# Mutating a nanobody against an ACT domain-containing protein

The surface covered by this nanobody consisted mainly of β-strands and neighbouring loops, with a mixture of hydrophobic, polar and charged side chains. It belonged to an ACT domain-containing protein from Anaerosphaera. All structures and binding outcomes described here came from computation, and none was measured.

Target sequence: MVKQLTVFIENKPGSLHKVTEILGKNNINTVTFSLADTTDFGLLRMIVSDPERARECLKGELISTHLNDVIVVQTDRTSESMFKLVSACKDYNIQYMYVWSSRGEATGVVLKVTEGEEAEKLLKDLGFKVLNEKEAYLL

Starting nanobody: QVQLVESGGGLVQAGGSLRLSCAASGFTVRDYDMYWYRQAPGKEREWVAAIFDDSGMTEYADSVKGRFTISRDNAKNTVYLQMNSLKPEDTAVYYCYVQLTGEYWGQGTQVTVSA

Predicted complex (target, then binder):
């Protein structure tokens, strides 16, 4: 599984800017992110190049974080591929997911599901391109 | 049907303690990240505490660290917020929150801390 950086940000102007400034100063690249909660601020979910060091840097600035275990799948952007992925996970509760486009045809999908280790094994067994930590952090 | 029901709010003097409960139904609290938020009059809703499905680790907003403790009782499918050394600034409606395939909020429970 891959480590997602969850950042608890305050609902104030400049809160997101401060996070990105700290990570940038420490040469930690952001692969993708999602600002969770449609109505409530405070959950920034990220795949970054060095999640452990990112947590330490943010903690040093009194910004609360957590590293969550997530599944990262690389697939194409077709409706068929997304349907197959979601259908493969139908017996697991998807807590959340978010996507990004890499160059070319590939799409990265971050998944947080119940029983994540079993779900990851199932996706691998079904032939999905499930990324490891090194692959996910270098996208 | 997913449901969150908060209880345990009330009026308390500064320095006092309260324990909030969030009874969950329609899902198993052990399997999800669970959160407490609060909203003071005239302010936006803010994060207070989290308990994570992995190992049960906890995190807190700086304003409540050392005073508040989030916990869960998996047998009762319930999340708690123990609030100690309460201050007037803690006066708010407290909400339990979970994200499944959608966002689910409880109705909220009022906490009022008098000087």
């Amino acid at each position: 599984m891959v480590k997602q950086l969850t950042v608890f940000i305050e609902n104030k102007p400049g809160s997101l800017h401060k996070v990105t400034e700290i990570l940038g100063k420490n040469n930690i690249n952001t692969v993708t992110f999602s600002l969770a909660d449609t109505t409530d601020f405070g959950l920034l979910r990220m795949i970054v190049s060095d999640p452990e060091r990112a947590r330490e840097c943010l903690k040093g600035e009194l910004i609360s974080t957590h590293l969550n275990d997530v599944i990262v799948v690389q697939t194409d952007r077709t409706s068929e591929s997304m349907f197959k992925l979601v259908s493969a996970c139908k017996d697991y509760n998807i807590q959340y997911m978010y996507v990004w486009s890499s160059r070319g045809e590939a799409t990265g999908v971050v998944l947080k599901v119940t029983e994540g280790e079993e779900a990851e094994k199932l996706l691998k067994d079904l032939g999905f391109k499930v990324l490891n930590e090194k692959e996910a952090y270098l996208l | 049907q997913v449901q969150l029901v908060e209880s345990g709010g009330g009026l308390v003097q500064a320095g006092g303690s309260l324990r909030l409960s969030c009874a969950a139904s329609g899902f198993t609290v052990r399997d999800y990240d669970m959160y407490w938020y609060r909203q003071a009059p005239g302010k936006e809703r803010e994060w207070v505490a989290a308990i994570f499905d992995d190992s049960g680790m906890t995190e807190y907003a700086d304003s409540v660290k050392g005073r508040f403790t989030i916990s869960r009782d998996n047998a009762k499918n319930t999340v708690y917020l123990q609030m100690n050394s309460l201050k007037p600034e803690d006066t708010a409606v407290y909400y339990c929150y979970v994200q499944l395939t959608g966002e689910y909020w409880g109705q909220g429970t009022q906490v009022t801390v008098s000087a």

Residues are numbered sequentially along each chain, not by an antibody scheme. Each candidate was made from the best design so far, the incumbent, and compared with it. Mutated residues always belong to the nanobody.

## Asp33 to Val and Leu100 to Tyr

Asp33 in CDR1 grazed the target's Asn68 and Gln95, while Leu100 in CDR3 brushed its Ile94 and Gln95. By the model's reckoning, the candidate with Val33 and Tyr100 was a weaker binder than the incumbent. It had no reliable pose, so the lost charge and the added bulk both remained suspects.

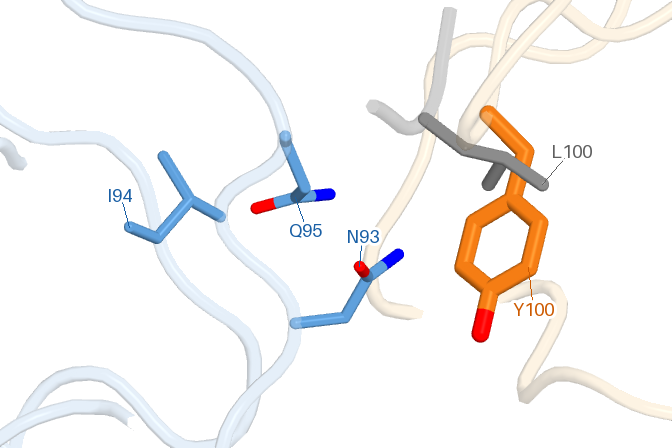
Leu100 to Tyr near the target's Asn93, Ile94 and Gln95, with the old side chain gray, the new one orange and target residues blue. In every panel, a dashed line is a polar contact in that particular model; the text goes by what most predictions agree on, which may be fewer bonds.

## Tyr35 to Phe and Phe52 to His

Tyr35 in CDR1 rested on the target's Phe8 and Leu43, and Phe52 in CDR2 on its Phe8 and His66. Given Phe35 and His52, the nanobody was expected to bind far less strongly. Its placement became uncertain. Losing a hydroxyl or introducing a more polar ring could each have disturbed the packing around Phe8.

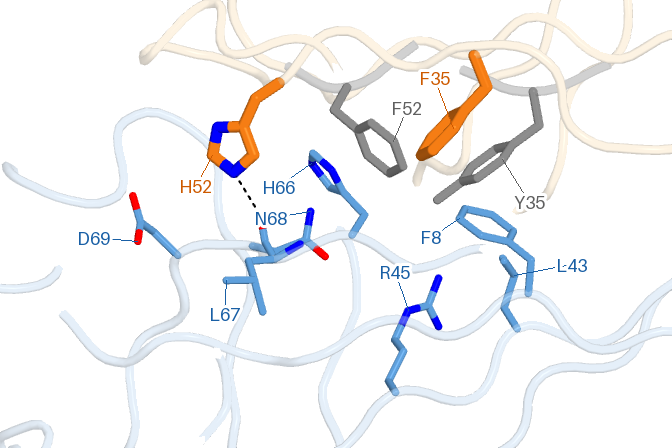
Phe52 to His and Tyr35 to Phe beside the target's Phe8, Leu43 and His66.

## Gln99 to Glu

Gln99 in CDR3 formed a hydrogen bond with the target's Arg45. When introduced there, Glu improved predicted binding, and the candidate became the incumbent. The contact with Arg45 was now a salt bridge. Glutamate has nearly the shape of glutamine, so it probably added charge attraction without upsetting the fit.

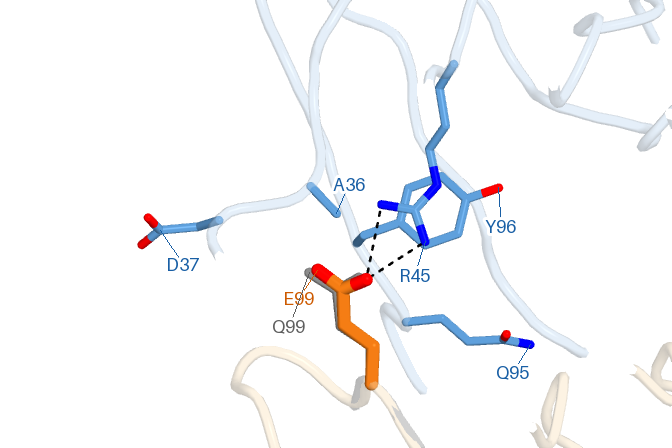
Gln99 to Glu with the target's Asp37, Arg45 and Tyr96.

## Asp31 to Lys, Tyr32 to Gln and Thr101 to Glu

In CDR1, Asp31 lay against the target's Thr114 and hydrogen-bonded through its backbone to the target's Gln95. Tyr32 leaned on Gln95, and Thr101 in CDR3 bonded to it backbone to backbone. Modelled in complex, the variant with Lys31, Gln32 and Glu101 was seemingly a stronger binder, and all three mutations were carried forward.

The backbone bonds survived. Lys31 formed a salt bridge with the target's Glu115, Gln32 added a hydrogen bond to Gln95, and Glu101 met the target's Ile94. Elsewhere, the nanobody's Arg30 paired with Glu115, its Asp33 backbone bonded to Gln95 and its Glu59 reached the target's His66, while its Glu44 lost a hydrogen bond to the target's Asn11. Reversing the charge near Glu115 plausibly helped, but no mutation could be credited alone.

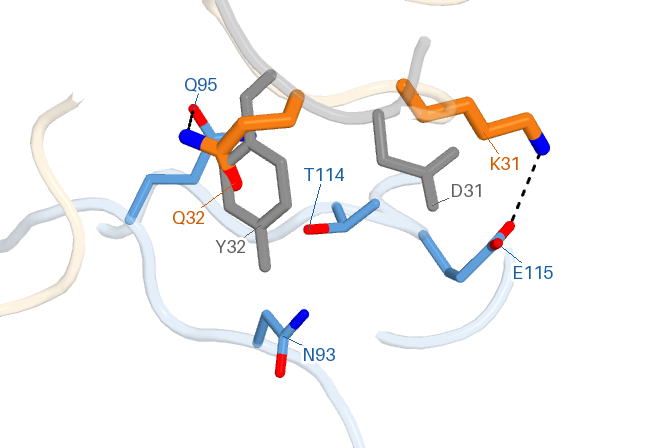
Tyr32 to Gln and Asp31 to Lys near the target's Gln95, Thr114 and Glu115.

## Phe52 to Gln and Glu101 to Val

Phe52 sat against the target's Phe8, His66 and Asn68, while Glu101 touched its Ile94 and kept the backbone bond to Gln95. Predicted binding with Gln52 and Val101 trailed the incumbent's by a wide margin. No dependable complex emerged. Losing the aromatic ring was a plausible cause, though valine's branching close to the backbone might also have mattered.

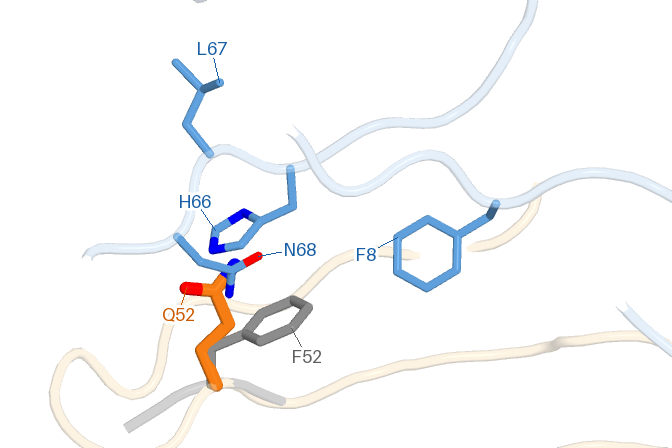
Phe52 to Gln, laid onto the earlier design's pose, with the target's Phe8, His66 and Asn68.

## Asp33 to Gly

Asp33 now made a salt bridge with the target's Lys112 as well as its backbone bond to Gln95. With Gly in its place, the modelled complex seemed much more loosely bound. The pose was unresolved. Glycine removes the charge and frees the backbone, so it may have undermined both interactions.

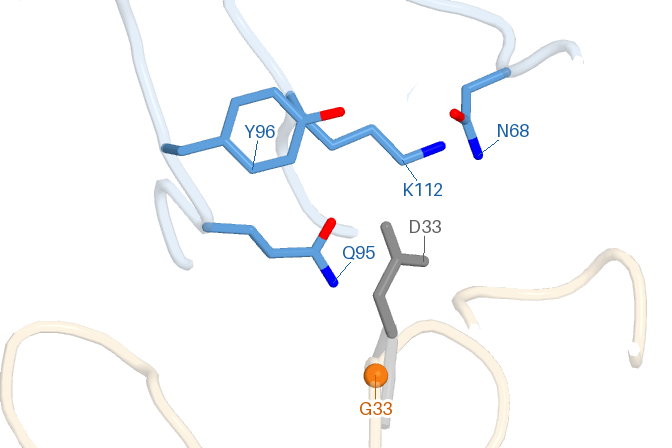
Asp33 to Gly near the target's Asn68, Gln95 and Lys112.

## Tyr35 to His

Tyr35 still lay on the target's Phe8 and Leu43. The model judged the His35 candidate a far weaker binder. Histidine touched the same residues, but the nanobody lost the Asp33 backbone bond to Gln95 and the Glu59 contact with His66. A smaller, more polar ring probably filled this hydrophobic patch less well, showing that keeping a contact need not mean keeping its quality.

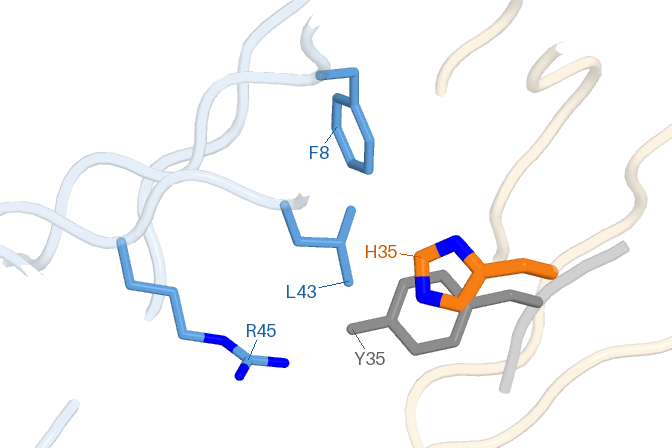
Tyr35 to His with the target's Phe8, Leu43 and Arg45.

## Asp33 to Ser and Glu101 to Met

Asp33 engaged the target's Gln95 and Lys112, and Glu101 its Ile94 and Gln95. Edited to Ser33 and Met101, the nanobody was predicted to bind much less strongly. Met101 preserved the contacts of glutamate, whereas Ser33 only skimmed Gln95 and made no salt bridge. The nanobody's Trp47 gained contact with the target's Phe41, and its Glu59 left His66. Together with the glycine result, this pointed to losing Asp33 as the likelier cause.

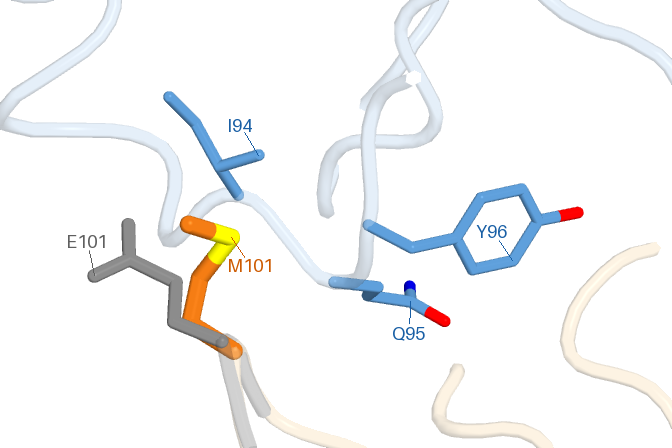
Glu101 to Met beside the target's Ile94, Gln95 and Tyr96.

## Tyr35 to Val

The ring of Tyr35 covered the target's Phe8 and Leu43. Introducing Val severely impaired predicted binding. The model could not place the nanobody with confidence. Valine is hydrophobic but short, which suggested that this position needed size and shape as well as a nonpolar surface.

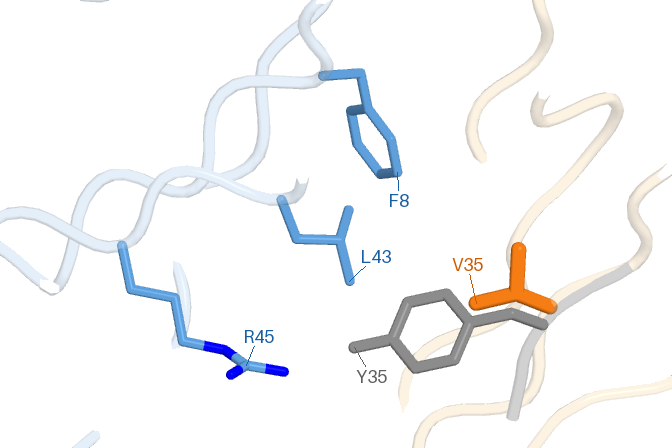
Tyr35 to Val with the target's Phe8, Leu43 and Arg45.

## Arg30 to His and Tyr35 to His

Arg30 in CDR1 was paired with the target's Glu115, and Tyr35 contacted its Phe8 and Leu43. With histidine at both positions, the modelled candidate appeared to be a much weaker binder. It lacked a settled pose. His35 had already been costly alone, so the result said little about Arg30.

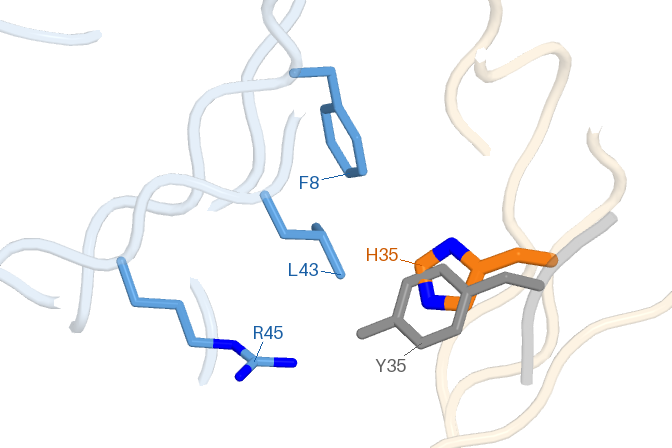
Tyr35 to His near the target's Phe8, Leu43 and Arg45.

## Tyr35 to Arg and Tyr97 to Asp

Tyr35 met the target's Phe8 and Leu43, while Tyr97 in CDR3 rested on its Phe41. Computed binding with Arg35 and Asp97 fell far short of the incumbent's. No trustworthy arrangement was found. Both mutations put charges where rings had faced hydrophobic side chains, and either could have been responsible.

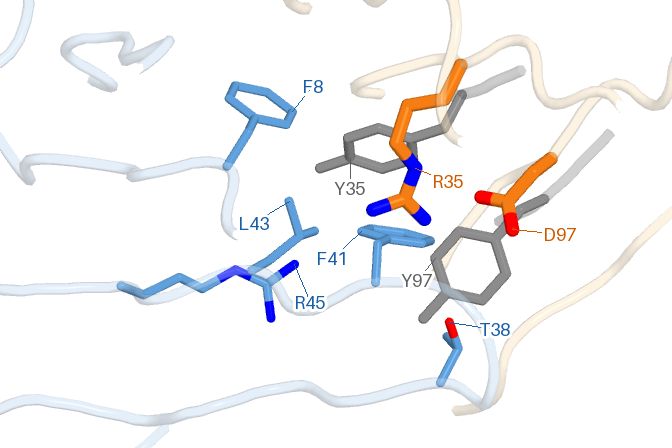
Tyr35 to Arg and Tyr97 to Asp with the target's Phe8, Phe41 and Leu43.

## Arg30 to Met and Ala50 to Ile

Arg30 formed its salt bridge with the target's Glu115, and Ala50 in CDR2 nestled against the target's Phe8. With Met30 and Ile50, the predicted complex seemed far looser. Its geometry was uncertain. Methionine cannot form a salt bridge and isoleucine may have crowded Phe8, but the two effects could not be separated.

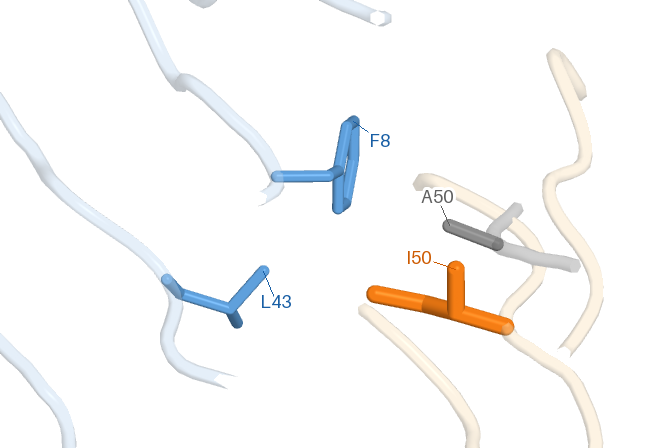
Ala50 to Ile beside the target's Phe8 and Leu43.

## Lys31 to Arg

Lys31 paired with the target's Glu115 and bonded through its backbone to Gln95. By the model's estimate, the Arg31 candidate bound about as well as the incumbent, which stayed in place. Arginine kept both interactions and also bridged to the target's Glu117. Either positive side chain seemed adequate, perhaps because an extra ion pair adds little when it must compete with water.

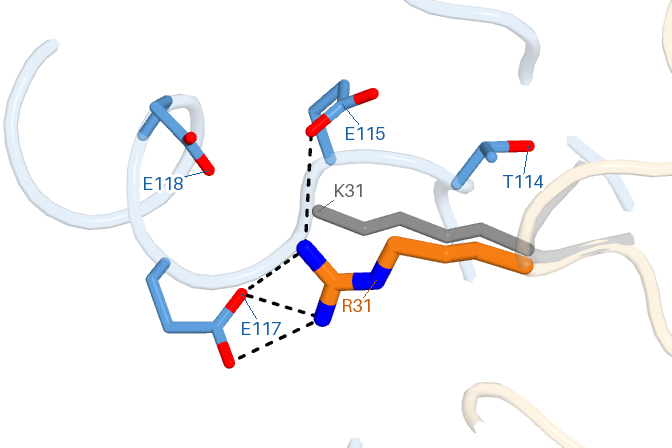
Lys31 to Arg near the target's Glu115, Glu117 and Glu118.

## Lys31 to Phe, Phe52 to Met and Glu103 to Ile

Lys31 engaged the target's Glu115 and Gln95, Phe52 its Phe8, His66 and Asn68, and Glu103 in CDR3 its Thr38. Carrying Phe31, Met52 and Ile103, the nanobody was expected to bind far more weakly. The model settled on no clear pose. Two charges and the ring at position 52 were removed together, so no single cause could be assigned.

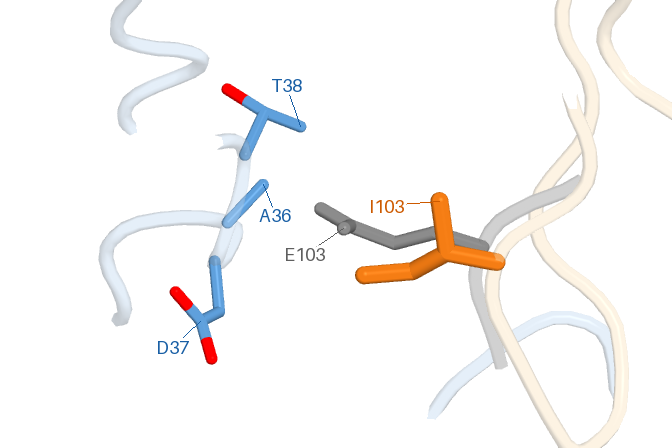
Glu103 to Ile, laid onto the earlier design's pose, with the target's Ala36, Asp37 and Thr38.

## Leu100 to Val

Leu100 made only glancing contact with the target's Asn93, Ile94 and Gln95. Introducing Val improved predicted binding, and this candidate took over as incumbent. Valine brushed the same residues just as lightly, so the contacts did not explain the gain. Its preference for an extended backbone may have helped to shape CDR3.

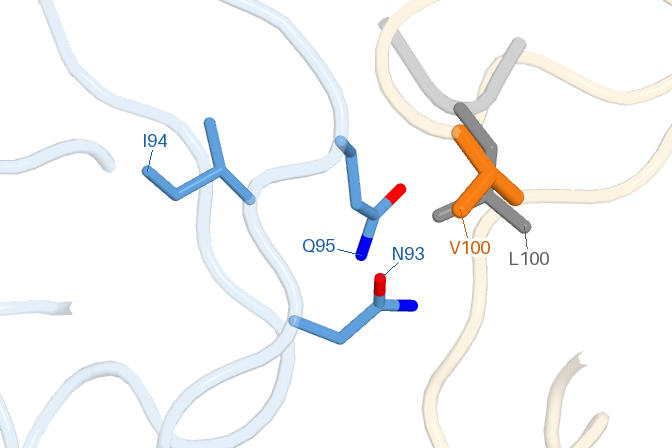
Leu100 to Val beside the target's Asn93, Ile94 and Gln95.

## Ser55 to Asp and Glu101 to Leu

Ser55 in CDR2 had no lasting contact with the target. Glu101 lay against the target's Ile94 and bonded backbone to backbone with both Ile94 and Gln95. In the modelled complex, the candidate with Asp55 and Leu101 was seemingly a stronger binder, and both mutations were kept.

Asp55 likewise found no steady partner. Leu101 retained the packing on Ile94 and the bond to Gln95, though not the bond to Ile94. The nanobody's Asp33 salt bridge to Lys112, which had come and gone between models, reappeared. Leucine plausibly suited the hydrophobic Ile94 better than glutamate, but its contribution was not isolated.

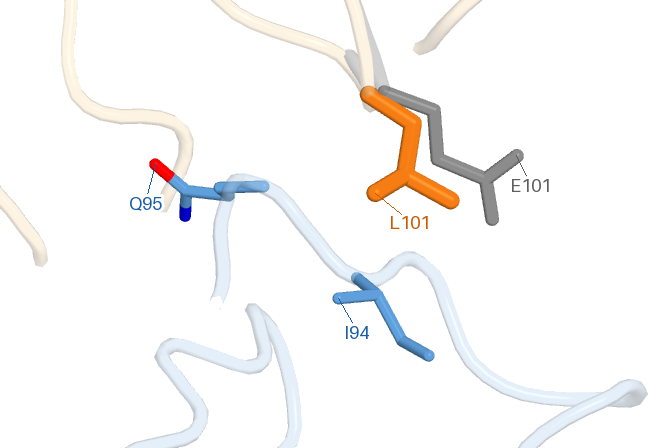
Glu101 to Leu with the target's Ile94 and Gln95.

## The resulting nanobody

That candidate was the best overall, with a confidently modelled interface and far stronger predicted binding than the starting design. Its new residues were Lys31, Gln32, Asp55, Glu99, Val100 and Leu101.

Final sequence: QVQLVESGGGLVQAGGSLRLSCAASGFTVRKQDMYWYRQAPGKEREWVAAIFDDDGMTEYADSVKGRFTISRDNAKNTVYLQMNSLKPEDTAVYYCYVEVLGEYWGQGTQVTVSA

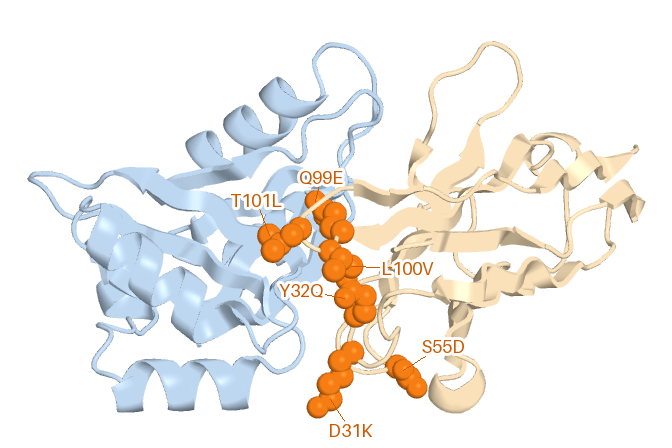
The final complex, with the target pale blue, the nanobody pale orange and side chains that differ from the start as orange spheres.

## What this target wants from a binder

The predictions favored aromatic packing around the target's Phe8, Leu43 and His66, supplied by the nanobody's Tyr35, Trp47 and Phe52, with the small Ala50 between them. Every candidate that replaced Tyr35 or Phe52 fared much worse in the model, although only Tyr35 was changed alone.

Around this patch, they favored complementary charges: the nanobody's Glu99 facing the target's Arg45, its Asp33 and Asp53 facing Lys112, and Lys or Arg at position 31 facing Glu115. The target's Gln95 anchored hydrogen bonds from the nanobody's Gln32 and its backbone at positions 33 and 101. Next to the target's Ile94, the preferred design had Val100 and Leu101.

The predictions argued against shrinking Tyr35 or removing the charge of Asp33. Less certainly, because the mutations came in combinations, they also discouraged bulk at position 50, polar replacements for Phe52 and charges facing the hydrophobic patch.